# Shaping a minibinder against a thioredoxin-like protein

The target is a thioredoxin-like fold domain-containing protein from Halorhodospira, possibly one domain of it.

Target sequence: MTKRLATIKILFLALLLAGCPNDAPGESTDTSASELEQFQDSHYITEGDGDMIVYAFTDPQCPACDQLHQRVAEGATPNIEWRWIPVGFLGQGARRDAANRIEEALDVDGEMAEEENRQLAVSLGVRSVPTIFYRHPNGETYHFSGGNQQQLSGLESVAEQYREEQ

The site spans loops and helices, mixing hydrophobic side chains with polar and charged ones. The binder is a helical, 90-residue minibinder.

Starting sequence: SERERKKELAKEKLIAAKEADDKEEREERTEALLEVLQEISDEDIDQVFHDVFFEDEKFKNDPDAKDLYPAWYGFIASELAEFEEEEEQQ

Computed backbone of the complex, before any changes:
């Protein structure tokens, strides 16, 4: 029992430690400003009105994604404008649920939109949900998986750099 | 052997969870899977995932299998950690 929990915690710690230190979560990809422009072609649903735009791939049947959505809804990231990109990574029912969420919010063909979102995720190397992408103040695109409270606190700290009143 | 019996049961539960259609069905089947996974080693869990996603006839020719495997592994690893933590607090 202890050994298993330690092994699983090591895997989680390794995933969390792949994130940046206290100031900025995640890793810089070999990306440019033009790669963030690819996200403008995604079918995303906006939440929040902060100055820093953050894109996140989420699956409607993924509990970690539900927790991320809940943390954001409860006000964890007041300086962030989230752009949720629904995808069906867990199966056909998840694809239907993601397509329905998109169609309800955006009044588009939901099945086509989900497929385009999923193809974008695959082309970007996204292998898990939730996966979050943002433009760091240094001009580079960063990404991370998860969205736990520590990561969101770090991300909000980055977003505070966008506020004029800081 | 008991080890191999539990691995085969875990494969059946993982397939059932992956085949779930709606969220409630997936959550129910995932809980059944977690009950089995907590009784086998991490190495056997890894083998179960590999066998289902890459060797099972339903999924080995699925063009999305390579892309979905890490998402499913991460999803179940997170659920298992939370599941075992709740059991210890009881």
């Amino acid at each position: 029992m202890t050994k298993r929990l330690a092994t699983i915690k090591i895997l989680f710690l390794a995933l969390l430690l792949a994130g940046c230190p206290n100031d900025a979560p995640g890793e810089s990809t070999d990306t440019s400003a033009s790669e963030l422009e690819q996200f403008q072609d995604s079918h995303y649903i906006t939440e929040g009105d902060g100055d820093m735009i953050v894109y996140a791939f989420t699956d409607p049947q993924c509990p970690a994604c539900d927790q991320l959505h809940q943390r954001v809804a409860e006000g964890a990231t007041p300086n962030i404008e989230w752009r949720w990109i629904p995808v069906g990574f867990l199966g056909q029912g998840a694809r239907r649920d993601a397509a329905n969420r998109i169609e309800e919010a955006l009044d588009v063909d939901g099945e086509m939109a989900e497929e385009e979102n999923r193809q974008l995720a695959v082309s970007l190397g996204v292998r898990s949900v939730p996966t979050i992408f943002y433009r760091h103040p240094n001009g580079e695109t960063y990404h991370f998986s998860g969205g736990n409270q520590q990561q969101l606190s770090g991300l909000e700290s980055v977003a505070e750099q966008y506020r004029e009143e800081q | 052997s008991e080890r191999e019996r539990k691995k085969e049961l875990a494969k059946e539960k993982l397939i059932a969870a992956k085949e779930a259609d709606d969220k409630e069905e997936r959550e129910e089947r995932t809980e059944a899977l977690l009950e089995v996974l907590q009784e086998i080693s991490d190495e056997d869990i890894d083998q179960v995932f590999h066998d289902v996603f890459f060797e099972d006839e339903k999924f080995k020719n699925d063009p999305d299998a390579k892309d979905l495997y890490p998402a499913w592994y991460g999803f179940i690893a997170s659920e298992l950690a939370e599941f075992e933590e709740e059991e210890e607090q009881q």

All structures and binding outcomes here come from computation, and none is measured. Each variant makes swaps in the reference, the best binder so far, which is initially the starting design.

## 1. Arg26→Phe/Pro70→Tyr

After these swaps, how well does the binder bind? Far less well, the prediction says. In the reference, binder Arg26 hydrogen-bonds to target Gln61 and the Leu90 backbone, while binder Pro70 rests against target Arg127. The variant cannot be placed reliably, so contacts cannot explain the loss. The reference stays.

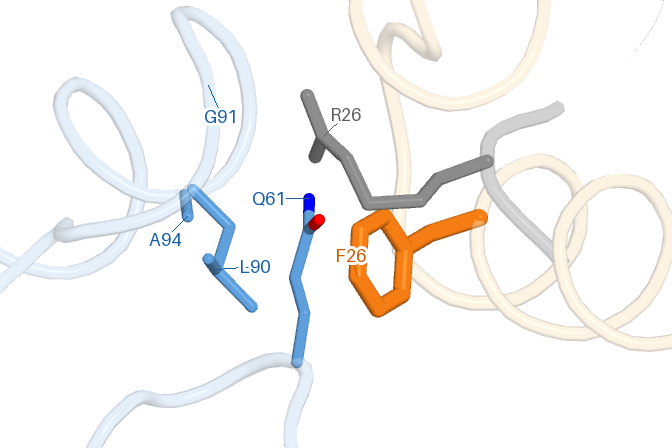
Arg26→Phe near target Gln61 and Leu90, with the old side chain gray, the new one orange and target residues blue. In every panel, a dashed line is a polar contact in that particular model; a bond that most other predictions lack is treated as absent in the text.

## 2. Lys23→Asn/Ile40→Tyr

Is this variant a poorer binder than the reference? Yes, it is predicted to be far poorer. Binder Lys23 forms a salt bridge with target Asp66, and binder Ile40 a backbone hydrogen bond with target Arg4. Neutral asparagine cannot keep that bridge, which may matter, but the variant has no dependable pose to inspect. Both swaps are dropped.

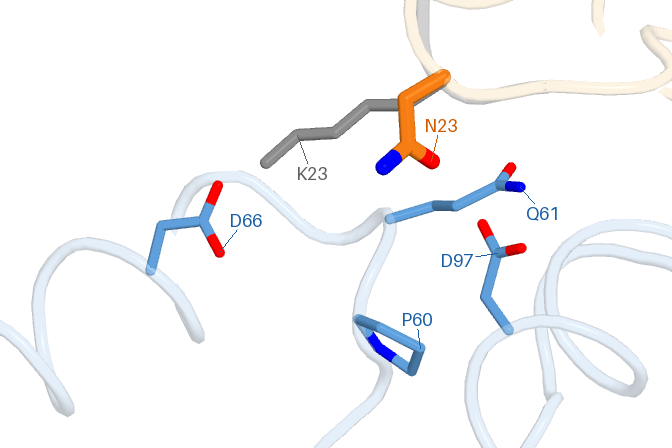
Lys23→Asn, laid onto the earlier pose, near target Gln61 and Asp66.

## 3. Ile40→Phe/Glu84→Leu

How do these swaps affect the favourability of binding? It is computed to be about unchanged. Both positions lose contact with target Arg4: a backbone hydrogen bond from binder Ile40 and a salt bridge from Glu84. These links seem dispensable. The reference stands.

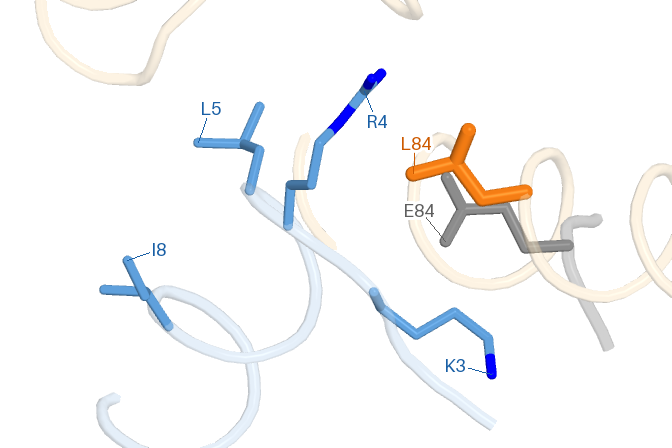
Glu84→Leu near target Arg4, Leu5 and Ile8.

## 4. Pro70→Tyr/Gly74→Ser

Does this pair improve or worsen binding? It improves predicted binding, and the variant becomes the reference. In the binder's fourth helix, Tyr70 lies against target Arg127, as proline did. Binder Ser74 grazes target Arg127 and Ser128, where glycine had no lasting contact, and the pose shifts. Replacing proline and glycine may steady the helix, though neither swap is isolated.

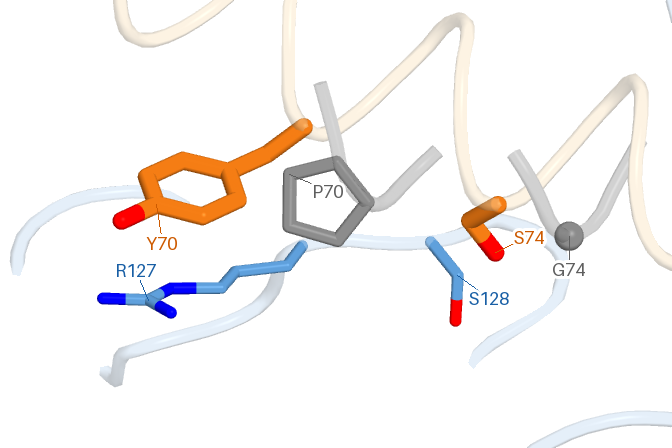
Pro70→Tyr/Gly74→Ser beside target Arg127 and Ser128.

## 5. Gln38→Ala/Asp42→Asn

Weaker or stronger with these swaps? Neither, by prediction. In the shifted reference, neither position holds a steady target contact, and the replacements add none, which probably explains the tolerance. Neither is kept.

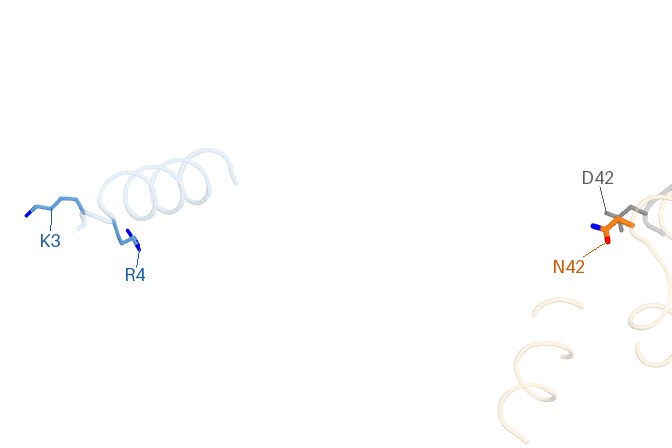
Asp42→Asn near target Lys3 and Arg4.

## 6. Asp21→Ser/Arg26→Gln

Do these swaps make a better binder? No, one predicted to be much worse. The binder's loop residue Asp21 pairs with target Arg96, while binder Arg26 meets target Gln61 and Leu90. Both binder charges disappear, but without a trustworthy pose the cause remains open. The reference holds.

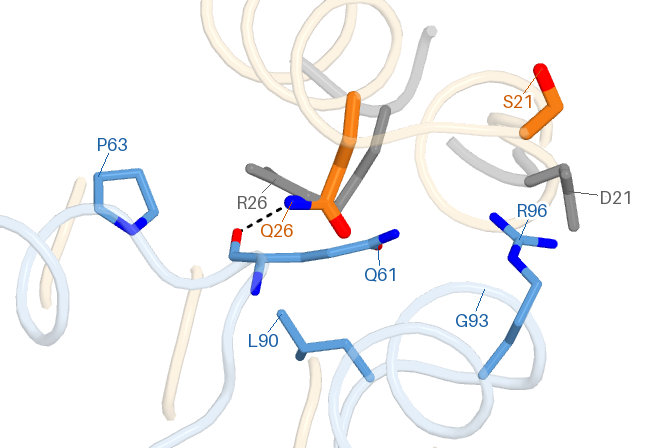
Asp21→Ser/Arg26→Gln near target Gln61, Leu90 and Arg96.

## 7. Asp21→Glu/Glu84→Leu

How well does the binder bind after this pair? Less well than before, as modelled. Binder Glu21 keeps aspartate's links to target Gln61 and Arg96 and adds a backbone hydrogen bond to the latter. Binder position 84 has no stable contact either way. The pose moves, but the contacts do not explain the decline. The swaps are discarded.

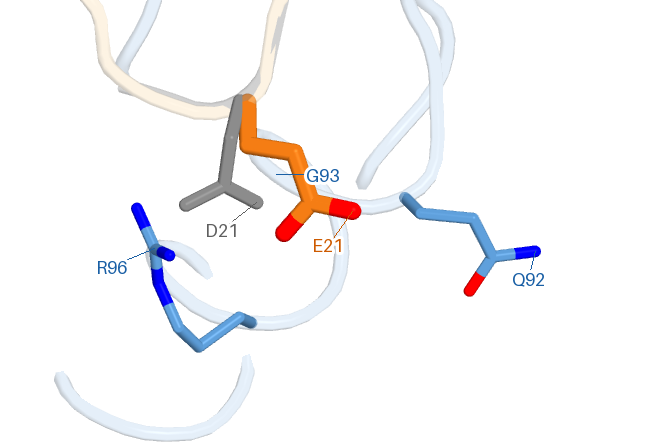
Asp21→Glu near target Gln92 and Arg96, with the old binder laid onto the new pose.

## 8. Arg26→Phe/Ala71→Val

Is this a poorer binder than the reference? No, it is predicted to be far better, and becomes the new reference. Binder Phe26 loses arginine's hydrogen bond but still leans on target Gln61 and Leu90. Binder Val71 keeps alanine's contact with target Phe89 and also reaches Arg127.

As the pose shifts, binder Lys18, Glu19 and Asp21 gain hydrogen bonds to target Gln92, and Asp21 releases target Gln61 and Arg96. Valine may fill the interface more snugly. Since variant 1 also carries Phe26 and Tyr70, the surrounding sequence evidently matters.

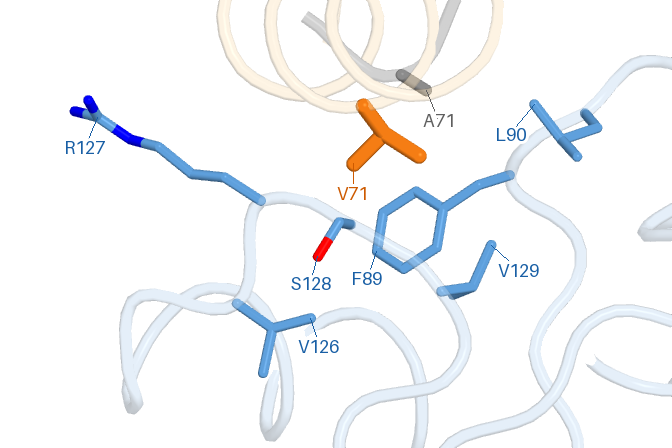
Ala71→Val among target Phe89, Leu90 and Arg127.

## 9. Ala20→Leu/Leu80→Phe

What happens to the favourability of binding with these swaps? It is computed to fall steeply. Binder Ala20 brushes target Gln92 and Gly93, and binder Leu80 sits against target Leu5. Larger side chains might crowd either spot, but no reliable pose emerges to confirm this. The reference remains.

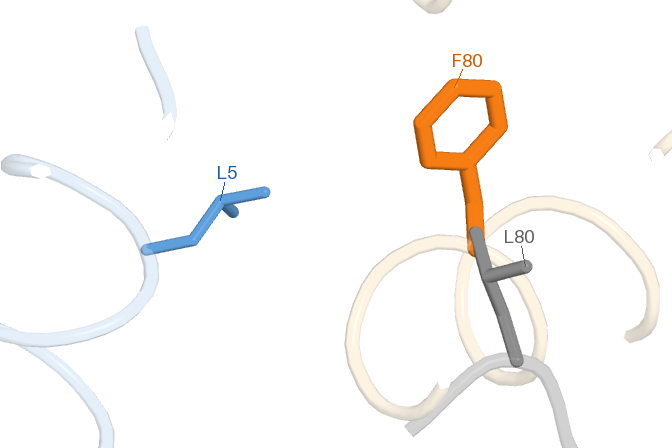
Leu80→Phe beside target Leu5.

## 10. Ile40→Val/Phe75→Tyr

Do these swaps improve or worsen binding? They greatly worsen it in the prediction. Binder position 40 has no steady contact before or after. Binder Tyr75 meets target Pro63 and Leu90, as phenylalanine did, and binder Asp21 regains its bridge to target Arg96. The contacts show no obvious loss, though burying a hydroxyl among nonpolar groups may be costly. Neither swap survives.

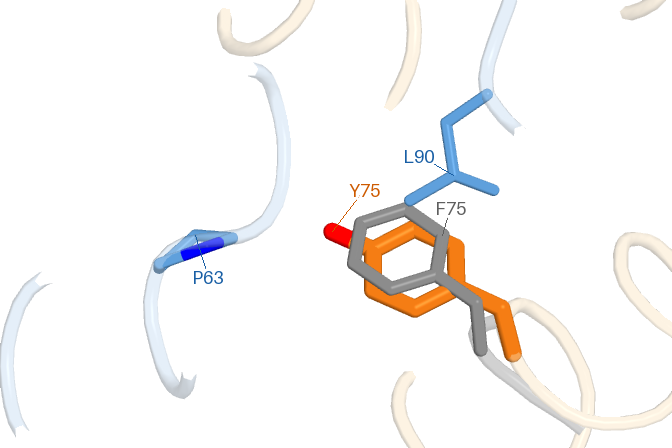
Phe75→Tyr beside target Pro63 and Leu90.

## 11. Phe26→Met/Asp64→Arg

Weaker or stronger with this pair? Much weaker, as computed. Binder Met26 only skims target Gln61 and Leu90, where the ring sat closely. Binder position 64 trades a salt bridge with target Arg118 for a positive charge near target Arg95. The pose shifts, and the hydrogen bonds to target Gln92 vanish. Repulsion plausibly contributes, and the reference is retained.

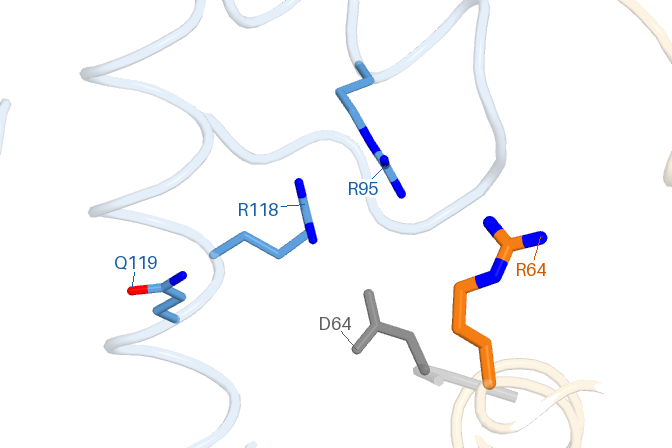
Asp64→Arg near target Arg95 and Arg118.

## 12. Lys18→Tyr/Asp67→Ile

Does this pair make a better binder? Yes, by prediction, and it becomes the reference. Tyr18, in the binder's first helix, preserves the backbone hydrogen bond with target Gln92 and adds packing against Gly91 and Gln92. Binder Asp67 touched only target Val122, whereas isoleucine also reaches target Phe89, Ala121 and Val126. Binder Val71 gains contact with target Leu90. Burying more nonpolar surface is a likely benefit, though neither swap can take sole credit.

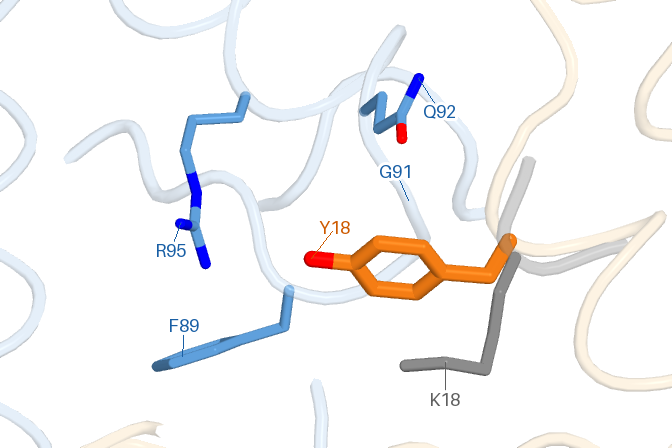
Lys18→Tyr near target Gly91 and Gln92.

## 13. Leu68→Asp/Glu84→Ile

After these swaps, how well is the binder expected to bind? Less well than before. Binder Asp68 stays against target Phe89 and gains a salt bridge with Arg95, while binder position 84 loses a faint contact with target Arg4. The pose shifts, and binder Tyr18, Ile67 and Val71 all lose interactions. A charge may suit this hydrophobic patch poorly, even when paired. The reference stays.

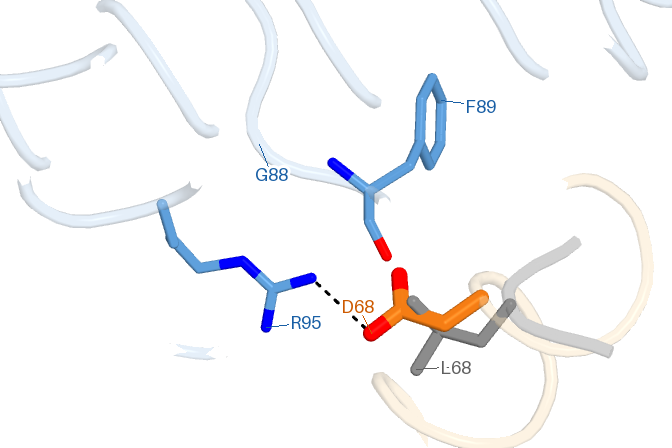
Leu68→Asp near target Phe89 and Arg95.

## 14. Asp46→Glu/Ser74→Arg

Is this variant a poorer binder than the reference? No, it is modelled as roughly equivalent. Binder Arg74 meets target Arg127 and Ser128 more fully than serine does, but brings like charges together, so the effects may cancel. Binder position 46 has no lasting contact in either form. Neither swap is adopted.

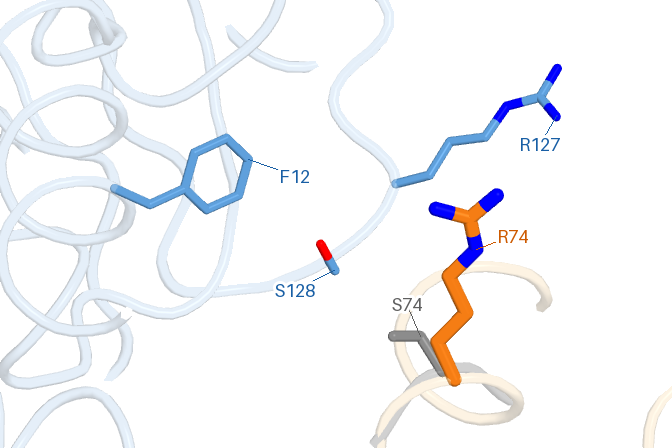
Ser74→Arg near target Phe12, Arg127 and Ser128.

## 15. Ile40→Leu/Glu85→Met

How does this pair affect the favourability of binding? The prediction is essentially unmoved. Binder position 40 loses its backbone hydrogen bond to target Arg4, again suggesting a minor link, and binder position 85 stays unengaged. The reference is unchanged.

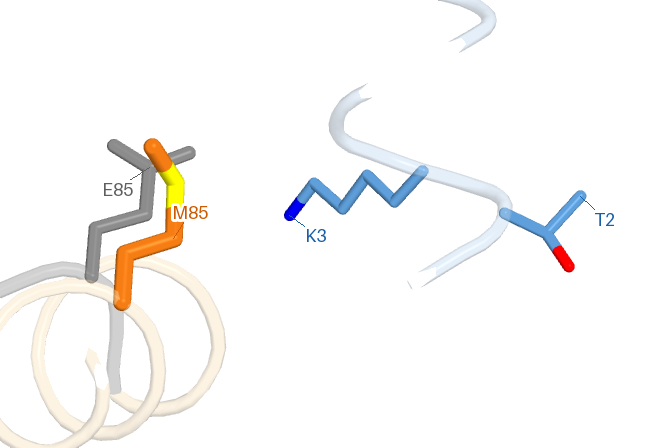
Glu85→Met near target Thr2 and Lys3.

## 16. Phe26→Asn/Phe49→Leu

Do these swaps improve or worsen binding? Neither; they look neutral in the model. Binder Asn26 keeps contact with target Gln61 but not Leu90, and binder position 49 has no steady partner either way. Binder Ser74 settles against target Ser128, while binder Phe75 leaves target Pro63. The Phe26 ring therefore seems unnecessary in this setting. The reference stands.

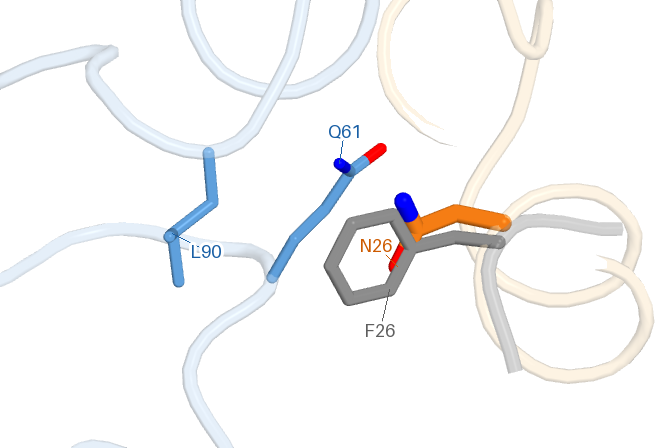
Phe26→Asn near target Gln61 and Leu90.

## The resulting design

The best design is variant 12, carrying Lys18→Tyr/Arg26→Phe/Asp67→Ile/Pro70→Tyr/Ala71→Val/Gly74→Ser. It is predicted to bind far better than the start, with a confidently modelled interface.

Final sequence: SERERKKELAKEKLIAAYEADDKEEFEERTEALLEVLQEISDEDIDQVFHDVFFEDEKFKNDPDAKILYYVWYSFIASELAEFEEEEEQQ

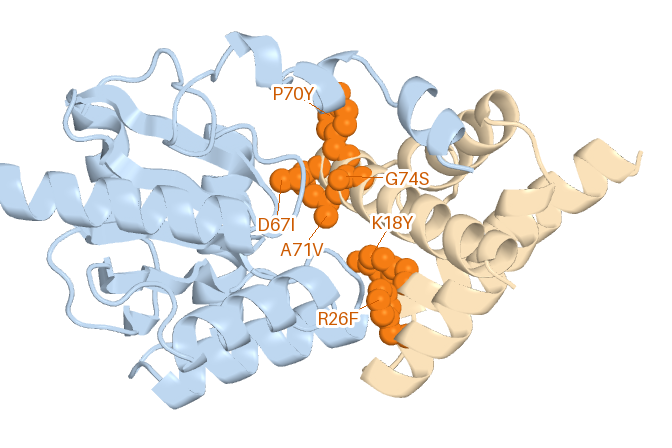
The final complex, with the target pale blue, the binder pale orange and side chains that differ from the start as orange spheres.

## What this target wants

The predictions favor a hydrophobic face on the binder's fourth helix. Aliphatic Ile67, Leu68 and Val71 gather around target Phe89, the binder's aromatic Trp72 and Phe75 cover target Leu90, and binder Tyr70 lies against target Arg127.

Around that core, they favor binder Tyr18 against target Gly91 and Gln92, along with complementary charges: binder Lys23 opposite target Asp66, and binder Asp64 opposite target Arg118. Binder position 26 accepts phenylalanine or asparagine in the final setting, and individual links to target Arg4 appear to matter little.

Because the swaps come in pairs, the cautions are inferences. On the binder, the predictions favor avoiding a positive charge at 64, a negative charge at 68, a hydroxyl at 75, extra bulk at 20 or 80, and loss of the charge at 23.